The target is homeobox protein HD-8 from Nosematidae.

Target sequence: MDEKEYDTVIGLLKLKSMNKSQTPHVKSKKTLKQKRILERVFQITSYPSSITQQDISIILNIPQRSVQIWFQNARHKLKNRTNKDELLDDNNEIPPSVLFKLVNDNKI

The site combines a helix of the homeodomain with helices and loops near the C-terminus, and includes both hydrophobic and charged residues. The binder is a nanobody, numbered sequentially along its chain.

Starting sequence: QVQLQESGGGLVQAGGSLRVSCAASGRTFSIHTMAWFRQAPGKEREFLAAMNEYGFTKYGDSVRGRFTISRDYAKNSVDLQLDGLRPEDTAVYYCAASEDLPLGTNLEYYDYWGQGTQVTVSS

Modelled complex:
């Protein structure tokens, strides 16, 4: 699937999400796969852009606020774990094609 | 198990350029990130650059703008182009690889290491 096809899939998922009634699951536990994908994004950047966070929210089917909080907590956790600032402040915009590859990559 | 082999080191005059290369062999499909570090005598190993399999890069502050990392997927290799070399750049240059996607400077994120290649910059 090329870049244009991935952008189209994201657009369609956005339209589908807007057209159905959502009942948010308060305090939904993230699946192991969702957590691993968020961690892999964090290894690319500690500061995903708002657009990238929106794409993550759609692809993983979790609220964007939960994505935002997850990255806030991950940044705080990293600062407390090390004496060095290892936060990655580049690569903030991740193409949807890369996000889909992270989801479909079964390498652990 | 992955084996990394660096090449391309040598002697070069200050202001000159050199290209160091790293070839990966073994279970190379498990590698997500390849990186370059260097170590001068008596100093700690220093992060230079990393590139993951999606093409995202990170550069160390001391080499930003002078060094360029690239990958050749057909050869399963990663190169570091060293431009504007200074005597301070004299060091052993190490290739590293990770099965995860780190773009940071922490040595413990890298699972595999090469033997190193010597770069010597004369004044």
């Amino acid at each position: 699937m090329d870049e244009k096809e991935y952008d189209t899939v994201i657009g369609l998922l956005k339209l589908k999400s807007m057209n159905k009634s959502q009942t948010p699951h308060v305090k939904s536990k993230k699946t192991l796969k969702q957590k691993r994908i968020l961690e892999r994004v964090f290894q690319i950047t500690s500061y995903p852009s708002s657009i990238t966070q929106q794409d993550i929210s759609i692809i993983l089917n979790i609220p964007q606020r939960s994505v935002q909080i997850w990255f806030q907590n991950a940044r705080h956790k990293l600062k407390n774990r090390t004496n060095k600032d290892e936060l990655l402040d580049d690569n903030n915009e991740i193409p949807p094609s890369v996000l889909f590859k992270l989801v479909n990559d079964n390498k652990i | 198990q992955v084996q990394l082999q660096e090449s391309g080191g040598g002697l070069v005059q200050a202001g000159g350029s050199l290209r160091v290369s790293c070839a990966a062999s073994g279970r190379t499909f498990s590698i997500h990130t390849m990186a370059w570090f260097r170590q001068a005598p008596g100093k700690e190993r220093e992060f230079l650059a990393a590139m993951n399999e999606y093409g995202f890069t990170k550069y160390g502050d001391s080499v930003r703008g002078r060094f360029t990392i690239s990958r050749d997927y057909a050869k399963n290799s990663v190169d570091l182009q060293l431009d504007g070399l200074r005597p301070e750049d004299t060091a052993v240059y190490y290739c590293a690889a990770s099965e995860d996607l780190p773009l940071g400077t922490n040595l413990e994120y890298y699972d595999y290491w090469g033997q190193g290649t010597q770069v010597t910059v004369s004044s």

All structures and effects come from structure prediction rather than measurement, and real binding may differ. Each mutant is compared with the parent sequence, the best design up to that point.

## Mutant 1: Y54R and L103K

Should the binder carry Y54R and L103K, its predicted affinity falls. In the parent sequence, Y54 in CDR2 rests against target V98, K101 and L102, and L103 in CDR3 against target I44. The mutant cannot be placed reliably, possibly because both edits bring charge to largely nonpolar contacts.

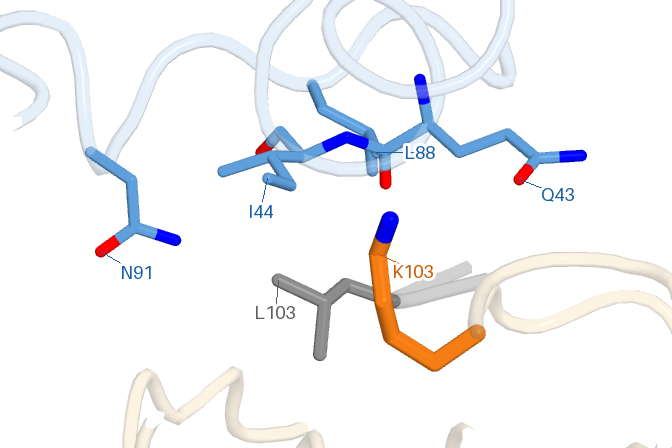
L103K is overlaid on the earlier pose near target Q43, I44, L88 and N91, with the old side chain gray, the new one orange and target residues blue. Here and below, any dashes link polar atoms that lie close in one sampled model; the text follows the consensus of the predictions, so the two can differ.

## Mutant 2: P102R

According to the structural model, P102R increases binding. The CDR3 proline only grazes target Q43, whereas arginine hydrogen-bonds to the backbone of target E86 and lies against L88. Its reach probably explains the gain, although the pose also shifts: binder Y54 gains a hydrogen bond to target D105, while binder F29 and T57 lose backbone bonds. The edit is carried forward.

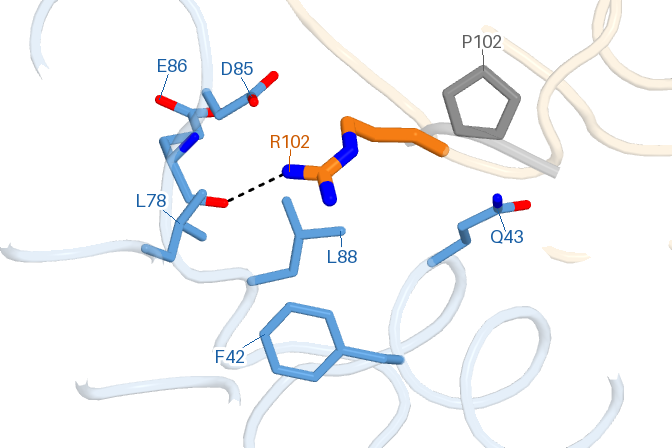
P102R is shown with target Q43, E86 and L88.

## Mutant 3: F56I and N106M

The predicted effect of F56I and N106M on binding is unfavorable. F56 in CDR2 covers target I44, N91, I94 and V98, but isoleucine misses I94 and V98. Position 106 in CDR3 remains peripheral. The reduced hydrophobic coverage may outweigh new salt bridges from binder E53.

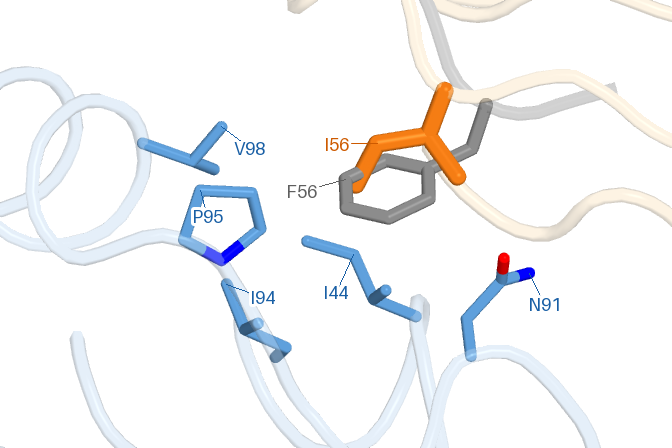
F56I is shown with target I44, N91, I94 and V98.

## Mutant 4: L101Y and T105D

With L101Y and T105D in CDR3, affinity is expected to fall sharply. Binder L101 originally contacts target R40, Q43 and I44, and binder T105 brushes target E86. No dependable pose emerges, so crowding by tyrosine and repulsion of aspartate are only possibilities.

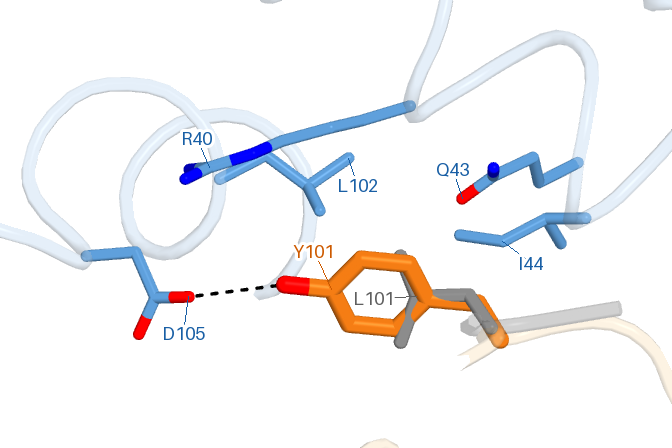
L101Y is shown with target R40, Q43 and I44.

## Mutant 5: K58G and N106D

In the model, K58G and N106D decrease binding. Glycine removes a CDR2 salt bridge to target D90, and aspartate replaces a marginal contact with target K84 by a like charge beside E86. Both changes plausibly hurt at this acidic stretch, and the pose shifts.

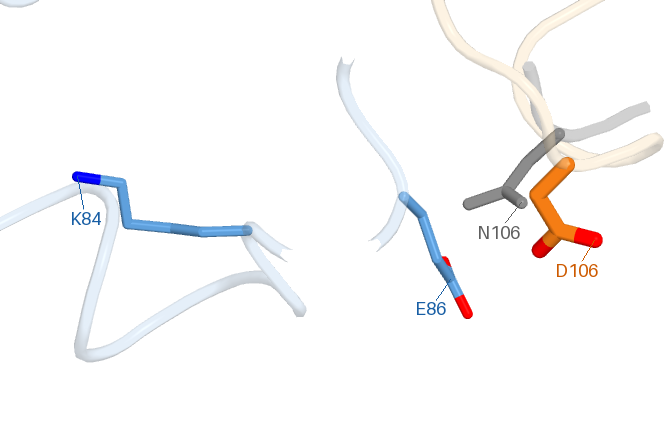
N106D is shown with target K84 and E86.

## Mutant 6: F56S and R102L

The computed effect of F56S and R102L on binding is strongly unfavorable. The mutant has no reliable pose. Serine presumably cannot cover the hydrophobic patch under binder F56, and leucine cannot reproduce the arginine's hydrogen bond to the target E86 backbone.

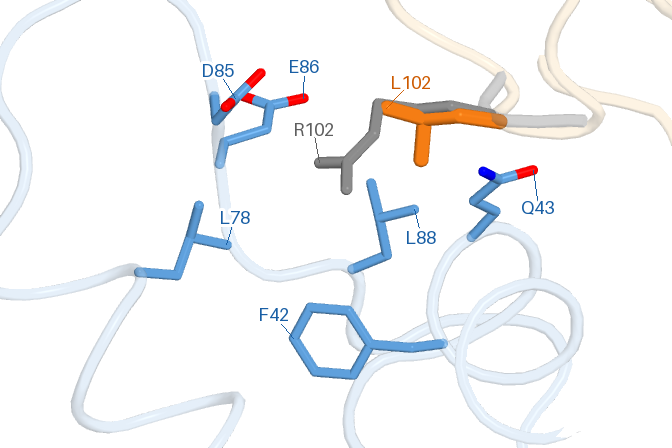
R102L is overlaid on the earlier pose near target E86 and L88.

## Mutant 7: F56Y and Y109L

Should the binder carry F56Y and Y109L, its modelled affinity drops. Tyrosine at 56 keeps target I44, N91 and V98 but loses I94, suggesting that a hydroxyl suits this patch poorly. Leucine at 109 in CDR3 gives up a faint contact with target D85, and binder R102 loses its hydrogen bond.

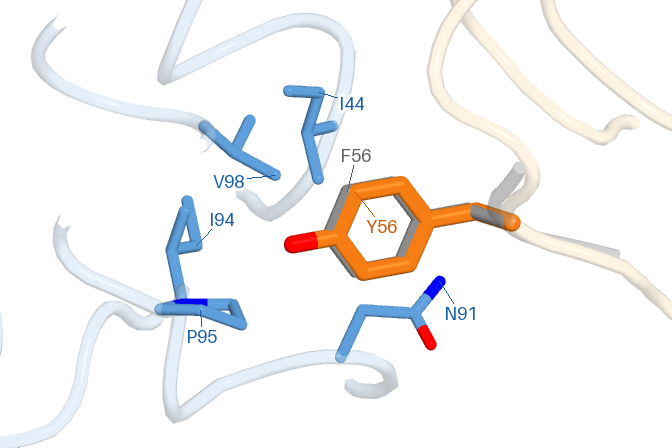
F56Y is shown with target I44, N91, I94 and V98.

## Mutant 8: N106L and E108R

According to the model, N106L and E108R greatly increase binding. Leucine settles against target E86, where asparagine only skimmed K84. Binder E108 in CDR3 leans on target K84, whereas arginine bonds to the target N83 and K84 backbones and forms a salt bridge with D85. Charge complementarity probably helps, as may new hydrogen bonds from binder T105 to target E86. Both edits are carried forward.

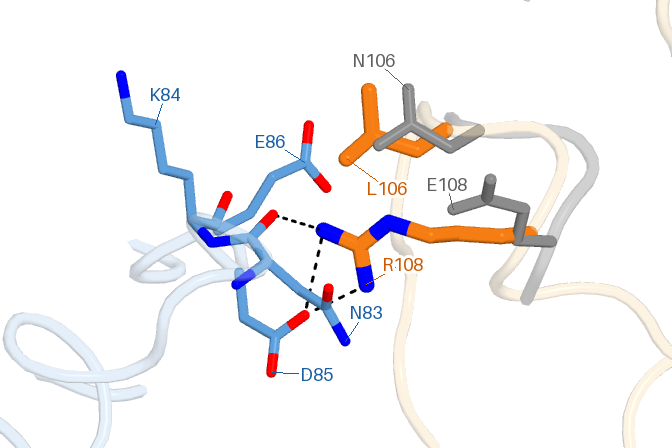
E108R and N106L are shown with target N83, K84, D85 and E86.

## Mutant 9: L101R and T105S

For L101R and T105S, the predicted effect on binding is strongly unfavorable. Arginine loses leucine's packing with target R40 and I44 and brings positive charge close to R40, which a new salt bridge to target D105 apparently cannot offset. Serine keeps threonine's hydrogen bonds to target E86 but not its packing.

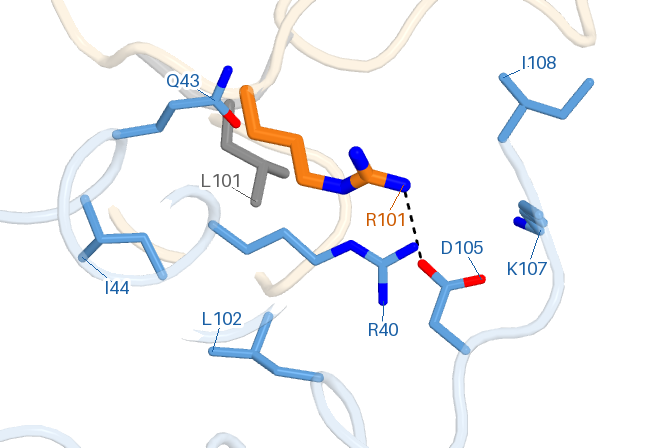
L101R is shown with target R40, Q43, I44 and D105.

## Mutant 10: L101F and R108K

If the binder carries L101F and R108K, its expected affinity falls steeply. Phenylalanine retains target R40 and Q43 but loses I44. Lysine preserves the salt bridge to target D85 without the backbone bonds to N83 and K84, so charge alone may not replace arginine.

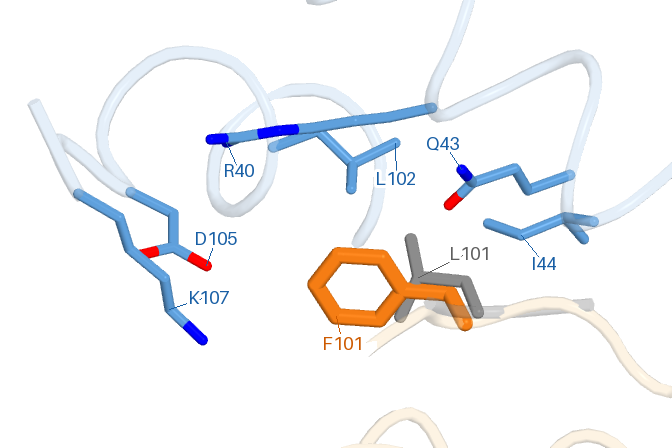
L101F is shown with target R40, Q43 and I44.

## Mutant 11: L101Y and L106W

The model indicates that L101Y and L106W greatly decrease binding. Tyrosine gains a hydrogen bond to target R40 but loses I44 and the backbone bond to Q43. Tryptophan spreads beyond target E86 onto K84 and D85. These contacts do not explain so large a loss.

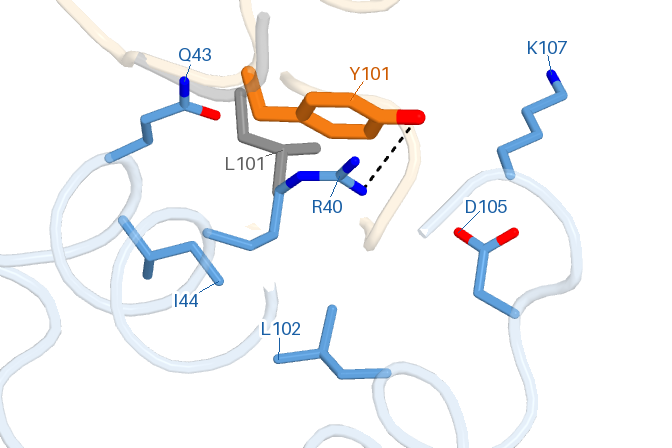
L101Y is shown with target R40, Q43 and I44.

## Mutant 12: D100T and L103V

The computed effect of D100T and L103V on binding is favorable. Threonine loosens a CDR3 contact with target Q43, while position 103, previously marginal, now forms a backbone hydrogen bond to target N91. Binder E53 and Y54 gain contacts with target R40, and binder K58 and T105 trade bonds to target D90 and E86 for D89. The benefit may come from this broader resettling. Both edits are carried forward.

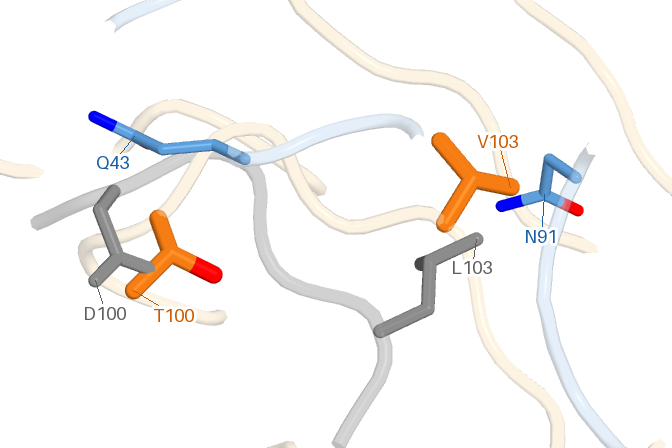
L103V and D100T are shown with target Q43 and N91.

## Mutant 13: Y54D and T105S

Should the binder carry Y54D and T105S, its predicted affinity falls sharply. In the parent sequence, Y54 hydrogen-bonds to target R40 and D105 and lies against K101 and L102, while binder T105 engages target D89. The mutant's placement is uncertain, but aspartate lacks the ring's surface and could repel target D105.

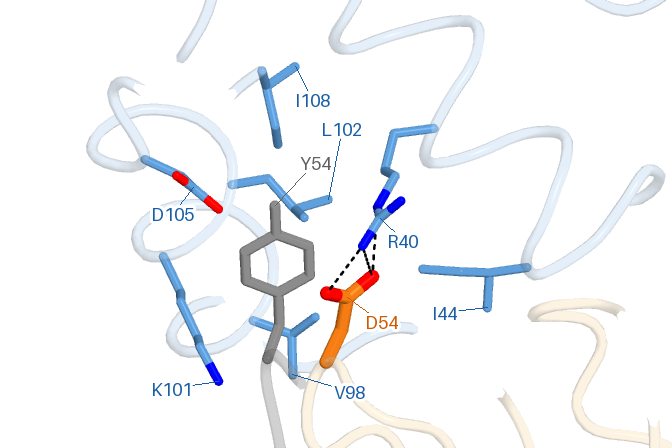
Y54D is shown with target R40, K101, L102 and D105.

## Mutant 14: T105Y and R108H

According to the model, T105Y and R108H greatly weaken binding. Tyrosine loses threonine's hydrogen bonds to target D89. Histidine, shorter than arginine and mostly neutral, gives up the salt bridges to target D85 and E86. Together they appear to loosen CDR3 from the acidic stretch.

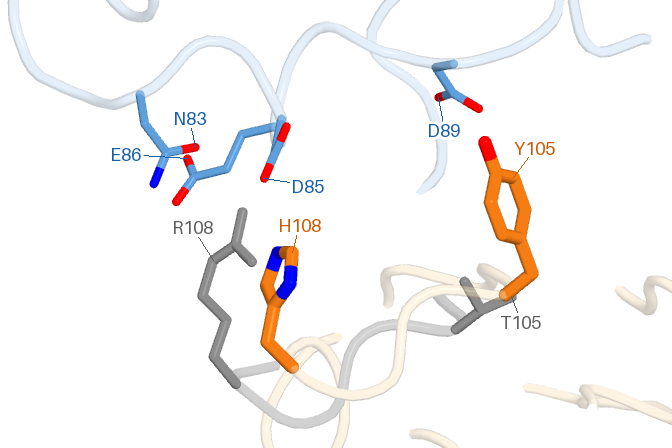
R108H and T105Y are shown with target N83, D85, E86 and D89.

## Mutant 15: F56H and Y109H

The expected effect of F56H and Y109H on binding is strongly unfavorable. Histidine at 56 keeps target N91, P95 and V98 but loses I44 and I94, perhaps because its ring is smaller and more polar. Position 109 no longer rests on target E86.

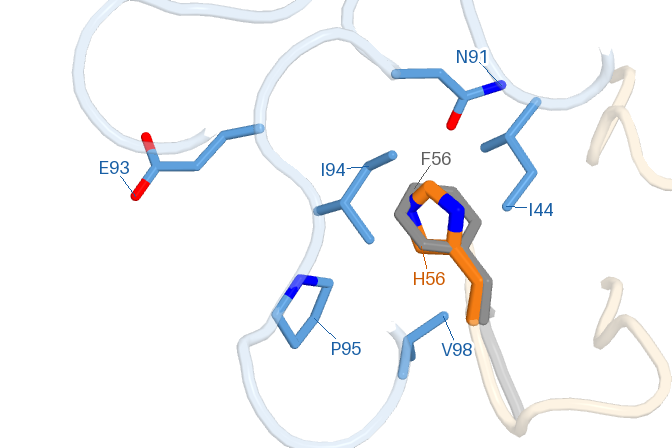
F56H is shown with target I44, I94, P95 and V98.

## Mutant 16: K58R

With K58R, predicted affinity falls. Arginine preserves lysine's bonds to target D89 but replaces the hydrogen bond to N91 with simple packing. Binder V103 also loses its bond to target N91, and binder F56 loses target I94, suggesting that the bulkier group disturbs its neighbors.

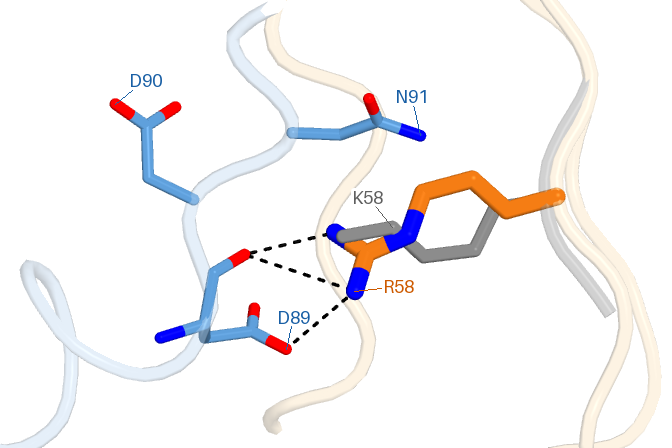
K58R is shown with target D89, D90 and N91.

## Mutant 17: L106Y and R108P

In the model, L106Y and R108P decrease binding. Leucine's packing against target D85 and E86 gives way to glancing contacts, and proline makes none of arginine's bonds to target N83, D85 and E86. Either loss could contribute.

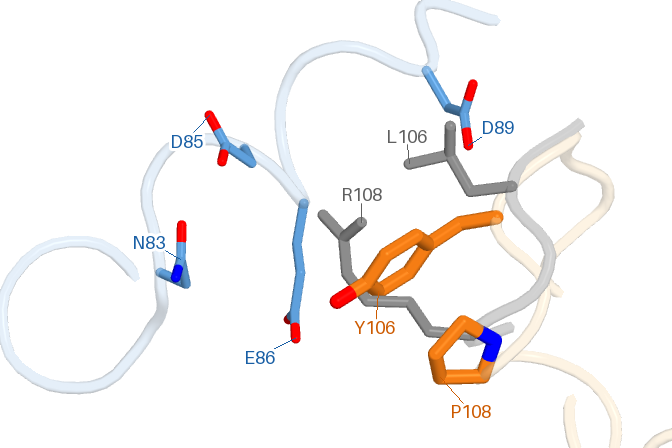
L106Y and R108P are shown with target N83, D85, E86 and D89.

## Mutant 18: L101V and R108D

The predicted effect of L101V and R108D on binding is strongly unfavorable. Valine still touches target Q43 but loses the backbone bond to it and the contact with R40. Aspartate makes no lasting contact where arginine paired with target D85 and E86, consistent with charge repulsion.

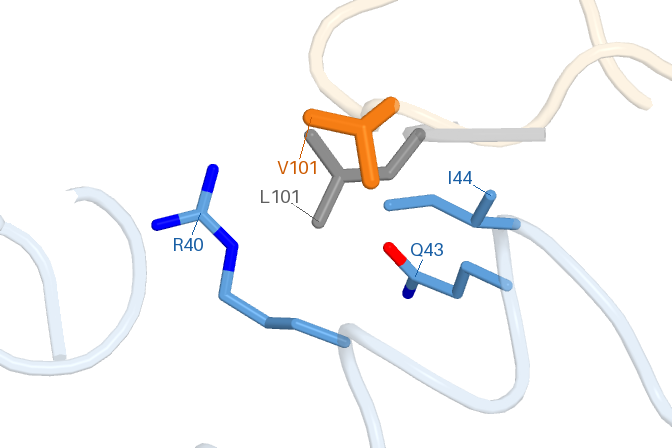
L101V is shown with target R40, Q43 and I44.

## Mutant 19: L101F and T105S

Should the binder carry L101F and T105S, its predicted affinity holds roughly steady. Phenylalanine reproduces leucine's contacts with target R40 and Q43, and serine keeps a hydrogen bond to target D89. This tolerance hints that their partner edits drive the losses in mutants 9, 10 and 13, although 9 and 10 have an earlier parent. Neither edit is kept.

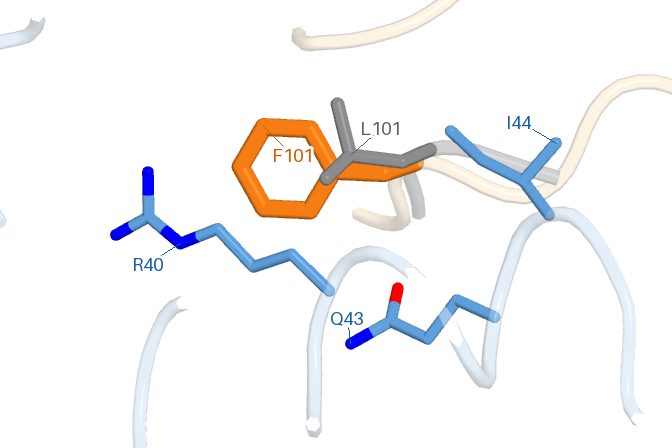
L101F is shown with target R40, Q43 and I44.

## Final design

The best design is mutant 12, which carries D100T, P102R, L103V, N106L and E108R. It is predicted to bind far better than the starting sequence, with a confidently modelled interface.

Final sequence: QVQLQESGGGLVQAGGSLRVSCAASGRTFSIHTMAWFRQAPGKEREFLAAMNEYGFTKYGDSVRGRFTISRDYAKNSVDLQLDGLRPEDTAVYYCAASETLRVGTLLRYYDYWGQGTQVTVSS

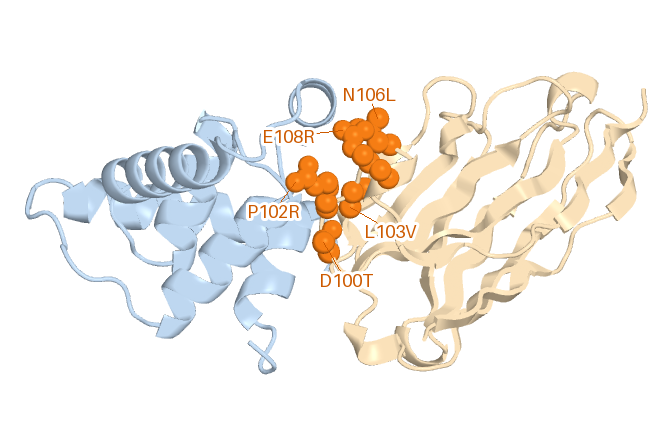
The final complex shows the target in pale blue, the binder in pale orange and the side chains that differ from the start as orange spheres.

## What the target wants from a binder

The predictions favor aromatic residues in CDR2: phenylalanine at 56 over target I44, I94, P95 and V98, and tyrosine at 54 bonding to target R40 and D105. Along the target's acidic stretch of D85, E86 and D89, they favor arginine at binder position 108, leucine at 106, a small hydroxyl side chain at 105 and lysine rather than arginine at 58. Leucine at 101, or phenylalanine in the final background, suits target R40 and Q43. Threonine at 100 and valine at 103 help as a pair, and arginine at 102 helps when introduced, although it is not a main contact in the final complex.

The predictions disfavor acidic residues facing the acidic stretch, charged residues at 54, smaller or more polar residues at 56, and arginine, tyrosine or valine at 101. These cautions come from paired edits, so each position's share remains an inference.